Mutating a nanobody against an Oscillospiraceae nucleotidyltransferase

We begin with a nanobody that sits across helices and a strand of its target, a nucleotidyltransferase from Oscillospiraceae.

Here is the target: MSVYTTNEIADKVRPIAEAYGIDKVYLFGSYARGEATENSDIDFYVEFSKPLGLRYCSFFSDIEESVGKSVDIITKDGLYNPVTLSMNEPLIKRILEERKCIYE

And here is the starting nanobody: QVQLQESGGGLVQPGGSLRLSCAASGDISYIYFVGWYRQAPGHQRELVAVKDSDGDTEYTESVKGRFTISRDNARKMVYLQMNSLKPEDTAVYYCNALRLLPGPRPGDKSRYWGQGTQVTVSS

In silico complex, binder last:
Amino acid sequence: MSVYTTNEIADKVRPIAEAYGIDKVYLFGSYARGEATENSDIDFYVEFSKPLGLRYCSFFSDIEESVGKSVDIITKDGLYNPVTLSMNEPLIKRILEERKCIYE
Amino acid sequence: QVQLQESGGGLVQPGGSLRLSCAASGDISYIYFVGWYRQAPGHQRELVAVKDSDGDTEYTESVKGRFTISRDNARKMVYLQMNSLKPEDTAVYYCNALRLLPGPRPGDKSRYWGQGTQVTVSS
């Protein structure tokens, strides 16, 4: 397995994000930092204003299939959830520092 | 971390029934979707059934009307009731959990898998 460029990931994600009505997709983590290896997961931060419901499972799977790698997806609602906000503060800082927008 | 362990697989004749169980351990507060996937030799892993925290469910077409996913949150259990089993249902069945929210610790994953349980349907 190769290490994708940011543009390659963006091309794979774009039709899926359009189909599901996603507002924004960002990379973060090792891919955003330029430190990814063949075994690195691809970390996405995603914003959408309308809940996906069960379609979130399909969205997640479609992203996985498109990139052919393990992925993690963080949603805006999850990241800023009041119940977990204090635990999420380091992750929020890391995303804000590293993120690269690949779809809007 | 979440750990998932399946049980209930076995050998059964066509038309028979099995009930798969999946015991969850660890911090399950952030798990939003639970589901079952299966993988036959030489095939990709495929979704069988999924259930969200609101109680909504979805099934792959080939199992609709025959399989039922259920969840017991108090016991941290997920079940798959499989009726009217056919030879094409032969596979390793995997329990799956998917977070919607970030985990409480750095490095927590979005998706967790069990080890799998074999279901064999043959005469």

The structures and binding effects are all computed, and none is an experimental finding. Numbering runs sequentially along each chain, with no antibody scheme, and residues are the nanobody's unless I call them the target's.

F33 in CDR1, D52 and D56 in CDR2, and L98 and L100 in CDR3 cover a largely hydrophobic patch of target L54, Y56, C57 and F60. Further along CDR3, P102 nestles among target I74, L79 and L91, S110 meets the strand at target D72, and R111 reaches target E64. Each variant is made from the best design so far, the template, and compared with it.

(1) After P102K and R111Q, the binder is predicted to lose affinity. The proline had hydrophobic neighbors, and the arginine formed a salt bridge with target E64. Lysine brings charge to the first site and glutamine removes it from the second. Either could hurt, but the variant cannot be placed reliably.

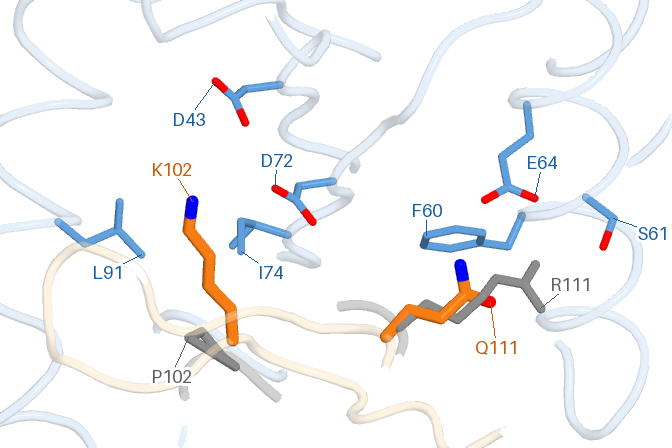
P102K and R111Q are laid onto the template's pose near target F60, E64, I74 and L91, with old side chains gray, new ones orange and target residues blue. Only one of the repeated predictions is pictured each time, with dashes for its possible hydrogen bonds; the text follows the consensus of the predictions, so the two can differ.

(2) Next is D52L, and its predicted effect on binding is unfavorable. This CDR2 aspartate rests against target L54, for which leucine might seem a natural partner. No dependable pose emerges, so the contacts leave the loss unexplained.

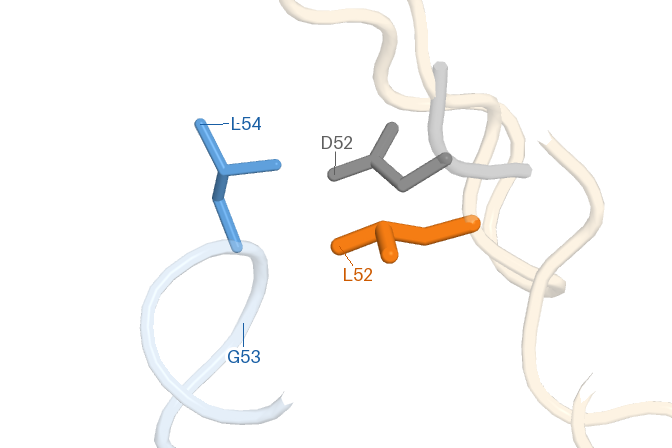
D52L is shown with target G53 and L54.

(3) For the L100Y and S110N variant, the modelled interface binds worse. L100 lay against target Y56, while S110 hydrogen-bonded to target D72 and I73. Both replacements are larger and may crowd CDR3, though the pose is uncertain and we cannot separate their effects.

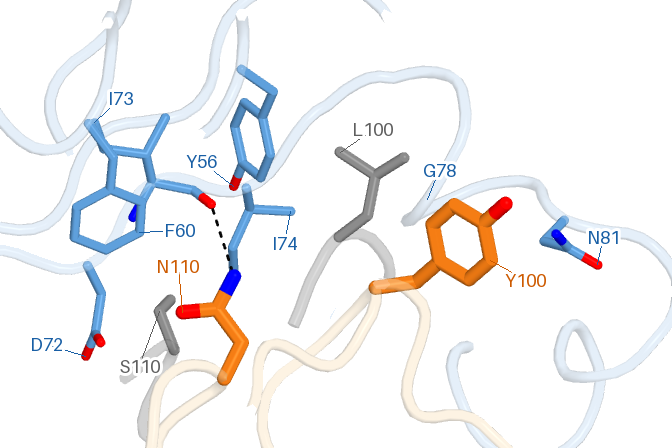
L100Y and S110N appear with target Y56, F60, D72 and I73.

(4) After L101S, we get a predicted gain in affinity. The leucine touched target G78 and N81, and serine keeps only the former. Next door, L100 now meets target T75 and hydrogen-bonds to it through its backbone, although P102 gives up some packing. Perhaps the smaller residue lets the loop settle against the strand. We carry L101S forward.

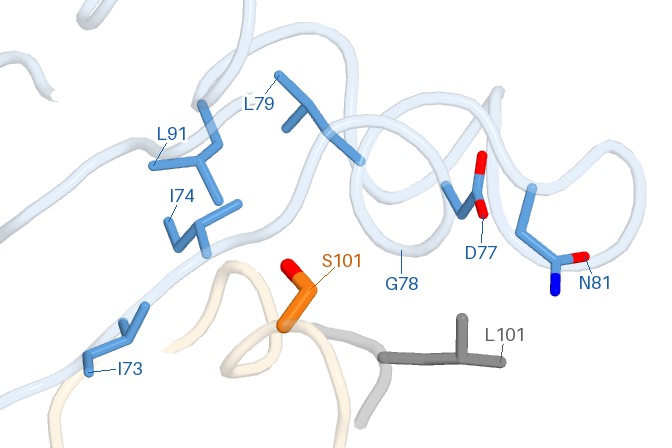
L101S is shown with target G78 and N81.

(5) With K109Y, the computed effect is unfavorable. This CDR3 lysine only grazed target D41 and D72. Tyrosine leans on target D72, while L100 loses its packing against target T75. A positive charge probably suits this acidic spot better than a ring does.

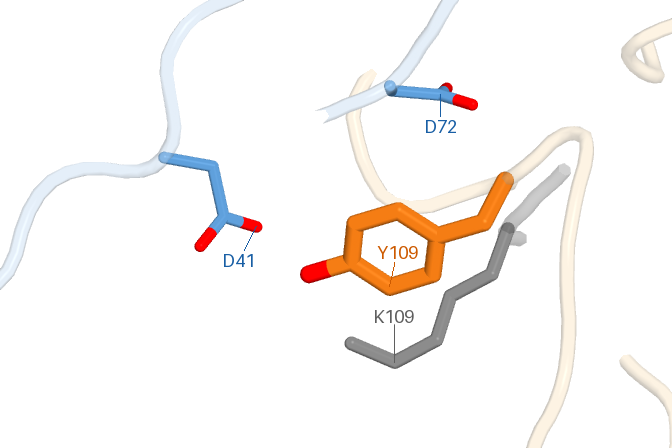
K109Y appears beside target D41 and D72.

(6) For the P104V variant, the interface is predicted to bind about the same. The CDR3 proline rested on target M87, whereas valine just brushes target M87 and L91. L100 also loses a hydrogen bond to target T75, while E58 reaches target L54, so the changes may offset each other. We keep the proline.

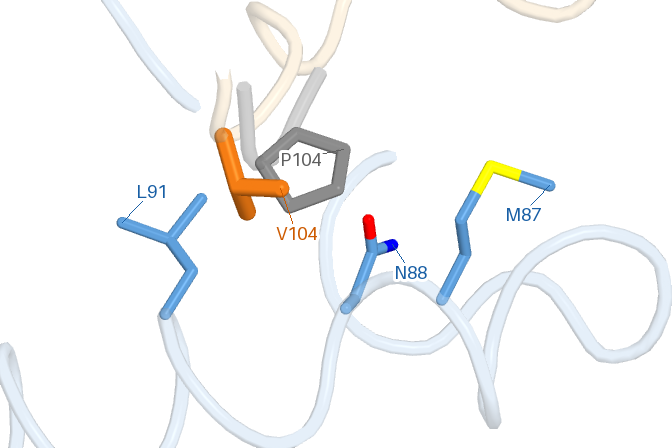
P104V is shown with target M87, N88 and L91.

(7) After S110G, affinity is expected to fall. Glycine keeps the backbone hydrogen bond to target D72, but loses serine's side-chain bonds to target D72 and the backbone of target I73, along with its packing against target F60. That suggests the small hydroxyl helps fasten CDR3 to the strand.

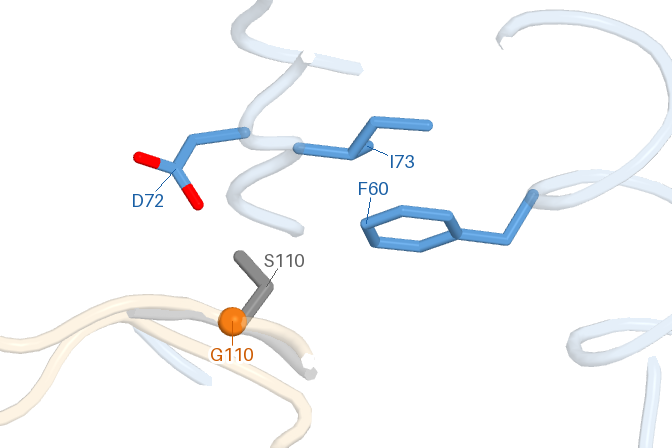
S110G appears with target F60, D72 and I73.

(8) Now P104L, whose modelled effect is roughly neutral. Leucine lies against target M87 as proline did, though L100 loses its packing against target T75. Taken with the valine result, this suggests a position tolerant of different nonpolar side chains. The template stays.

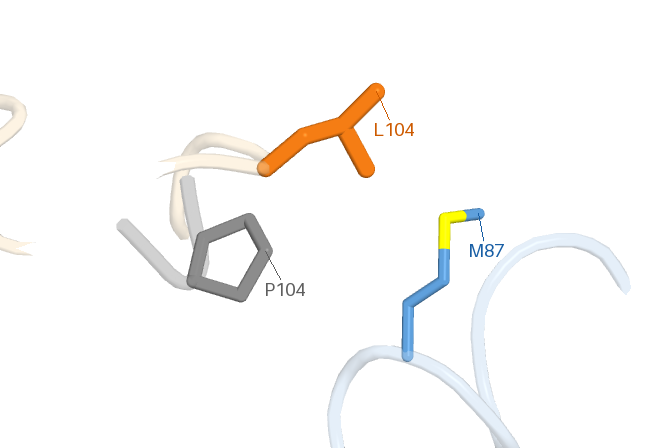
P104L is shown beside target M87, with the old binder laid onto the new pose.

(9) For the R111W variant, predicted binding is far worse. Arginine lay against target F60, hydrogen-bonded to target S61 and paired with target E64. The variant has no trustworthy pose, but a rigid, uncharged ring is presumably a poor substitute for a flexible chain with a charged tip.

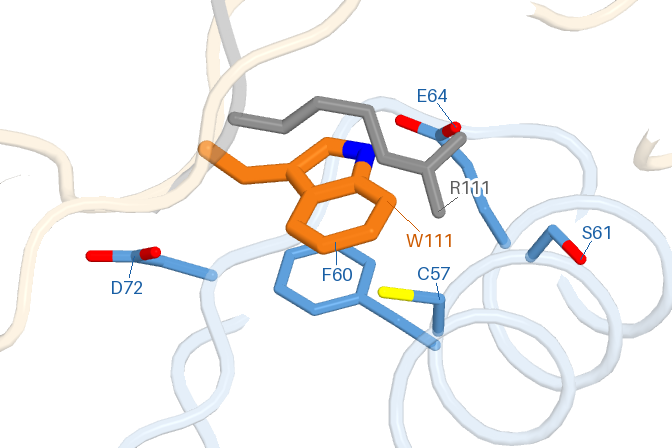
R111W appears with target F60, S61 and E64.

(10) After F33R, the binder shows a computed loss in affinity. The CDR1 phenylalanine covered target G53, L54, Y56 and C57, and of these arginine retains only L54. L98 also comes away from target C57 and F60. This hydrophobic patch seems to prefer an aromatic ring to a charge.

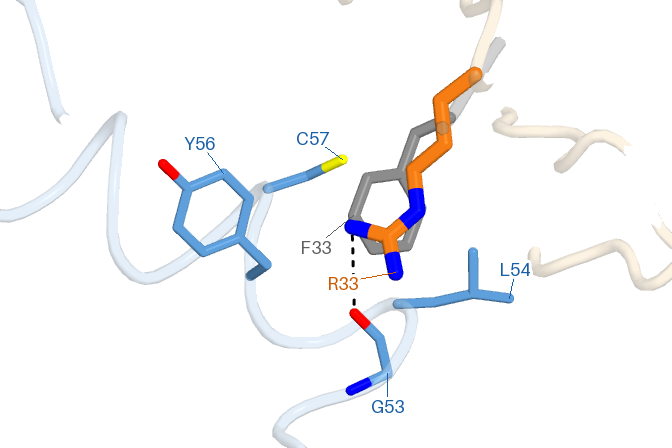
F33R is shown with target G53, L54, Y56 and C57.

(11) With R111H, the predicted effect is unfavorable. Histidine still touches target F60 and finds a hydrogen bond to the backbone of target V71, but the links to target S61 and E64 disappear, and L100 loosens from target T75. As with tryptophan, the likely shortfall is arginine's reach and charge.

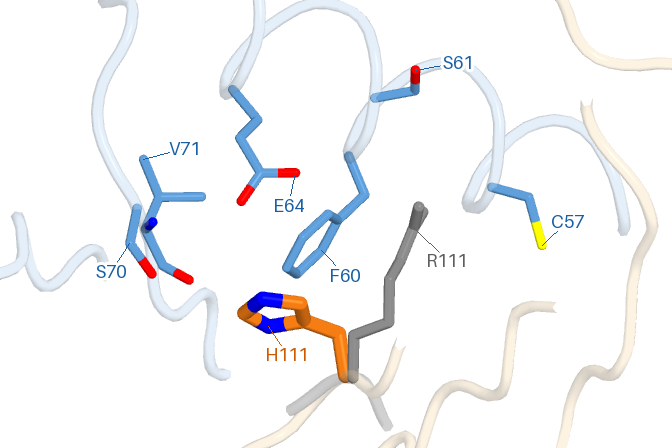
R111H appears with target F60, S61, E64 and V71.

(12) For the L100R and S101F variant, the interface is expected to bind worse. Arginine gains a salt bridge with target D77, but the position loses its packing against target Y56 and T75 and its backbone bonds to the latter. Phenylalanine touches target G78 and N81, as the original leucine did. Leaving the strand may be the cost, and either mutation could cause it.

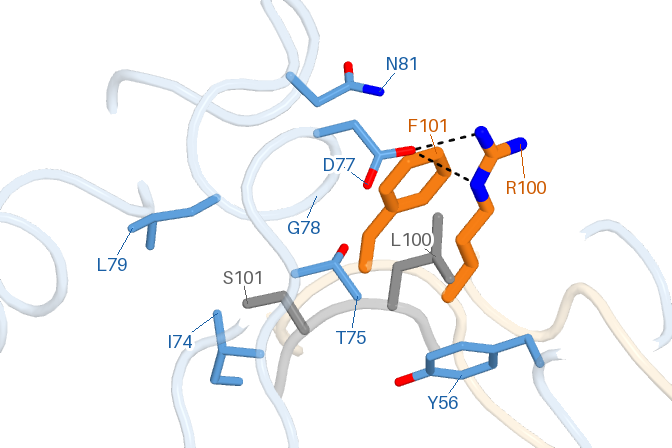
L100R and S101F are shown with target Y56, T75, D77, G78 and N81.

(13) After L100D, predicted affinity rises. Aspartate preserves leucine's contacts with target Y56 and T75, backbone bonds included, and adds a side-chain hydrogen bond to that threonine. P102 now settles against target L79, N88 and L91, while P104 slips off target M87. A short hydrogen-bond acceptor seems well matched here, and L100D joins L101S in the template.

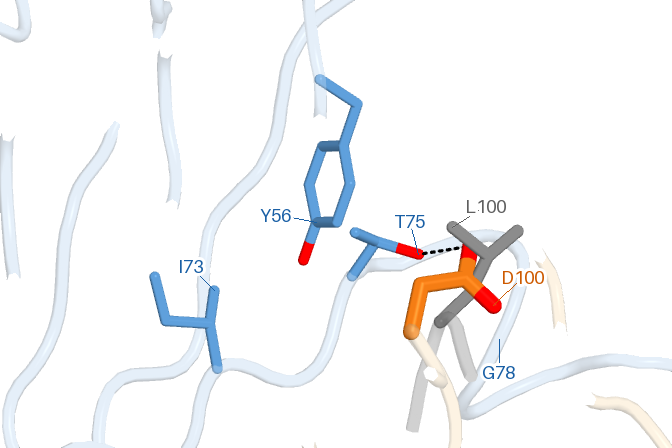
L100D appears with target Y56 and T75.

(14) Next come Y32K and V50N, and their computed effect is strongly favorable. Position 32 in CDR1 has no persistent target contact before or after. In CDR2, V50 touched target L54, whereas asparagine meets target C57, and E58 now contacts target L54. These modest shifts do not explain so large a gain, and neither mutation can be credited alone. We carry both forward.

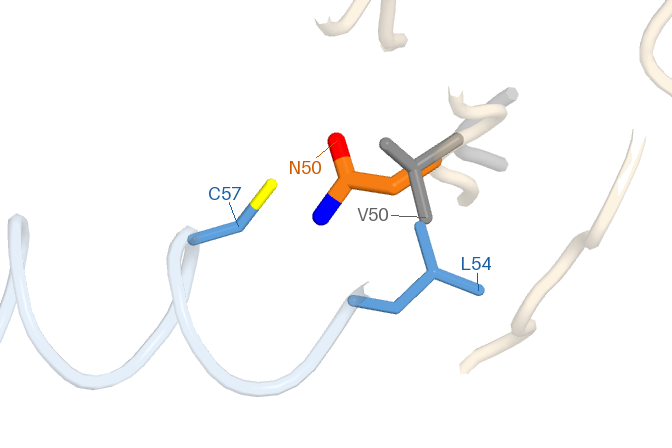
V50N is shown with target L54 and C57.

(15) For the D52Y and D100H variant, modelled binding is far worse. D52 sat against target L54, and D100 hydrogen-bonded to target T75. Rings may fit poorly where these short acidic residues were, but with no reliable pose we cannot tell which mutation matters.

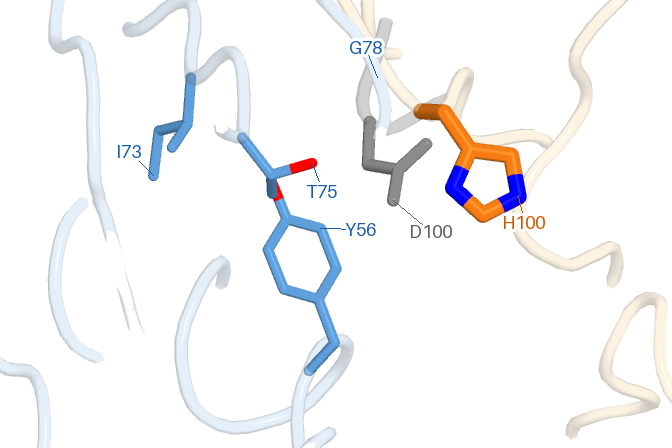
D100H is laid onto the template's pose near target Y56 and T75.

(16) After D108N, predicted affinity is about level with the template's. This CDR3 aspartate only skimmed target D72, and asparagine makes no lasting contact, so the charge appears to matter little. We keep the aspartate.

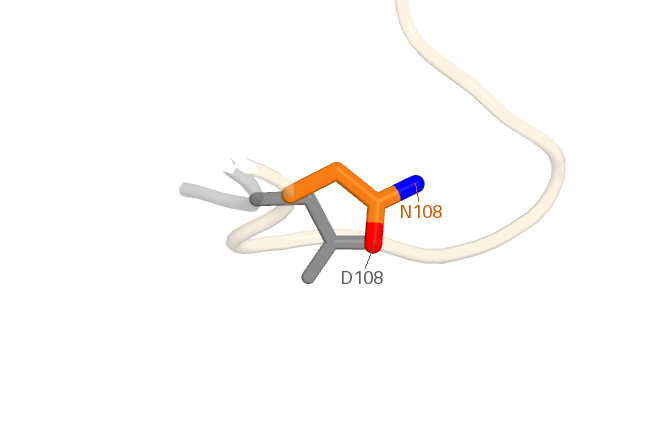
D108N is shown with no target residue close enough to draw.

The best design overall is therefore variant 14, carrying Y32K, V50N, L100D and L101S. It is predicted to bind far better than the start, and its interface is modelled with confidence.

Here is its sequence: QVQLQESGGGLVQPGGSLRLSCAASGDISYIKFVGWYRQAPGHQRELVANKDSDGDTEYTESVKGRFTISRDNARKMVYLQMNSLKPEDTAVYYCNALRDSPGPRPGDKSRYWGQGTQVTVSS

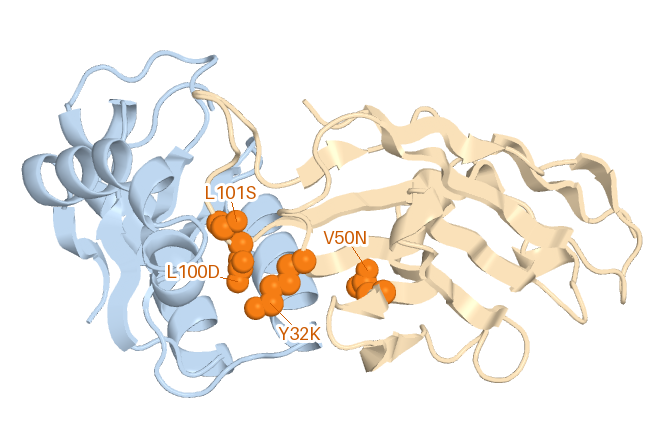
The whole final complex shows the target in pale blue and the nanobody in pale orange, with side chains that differ from the start as orange spheres.

So what does this target want? Over target L54, Y56, C57 and F60, the predictions favor hydrophobic cover from an aromatic F33 and an aliphatic L98. Along the strand they favor short polar side chains, with S110 bonding to target D72 and I73, D100 bonding to target T75, and a small serine at 101. Position 111 wants arginine, long and positive enough to pair with target E64. P102 supplies packing around target I74, L79 and L91, though it is never tested alone. K32 and N50 are favored as a pair, for reasons that remain unclear.

The predictions argue against arginine at 33, leucine at 52, glycine at 110, and rings in place of K109 or R111; in the final design, K109 too forms a salt bridge, with target D41. Larger residues at 100 also fare poorly, though always alongside another mutation. Positions 104 and 108 appear to leave you the most freedom.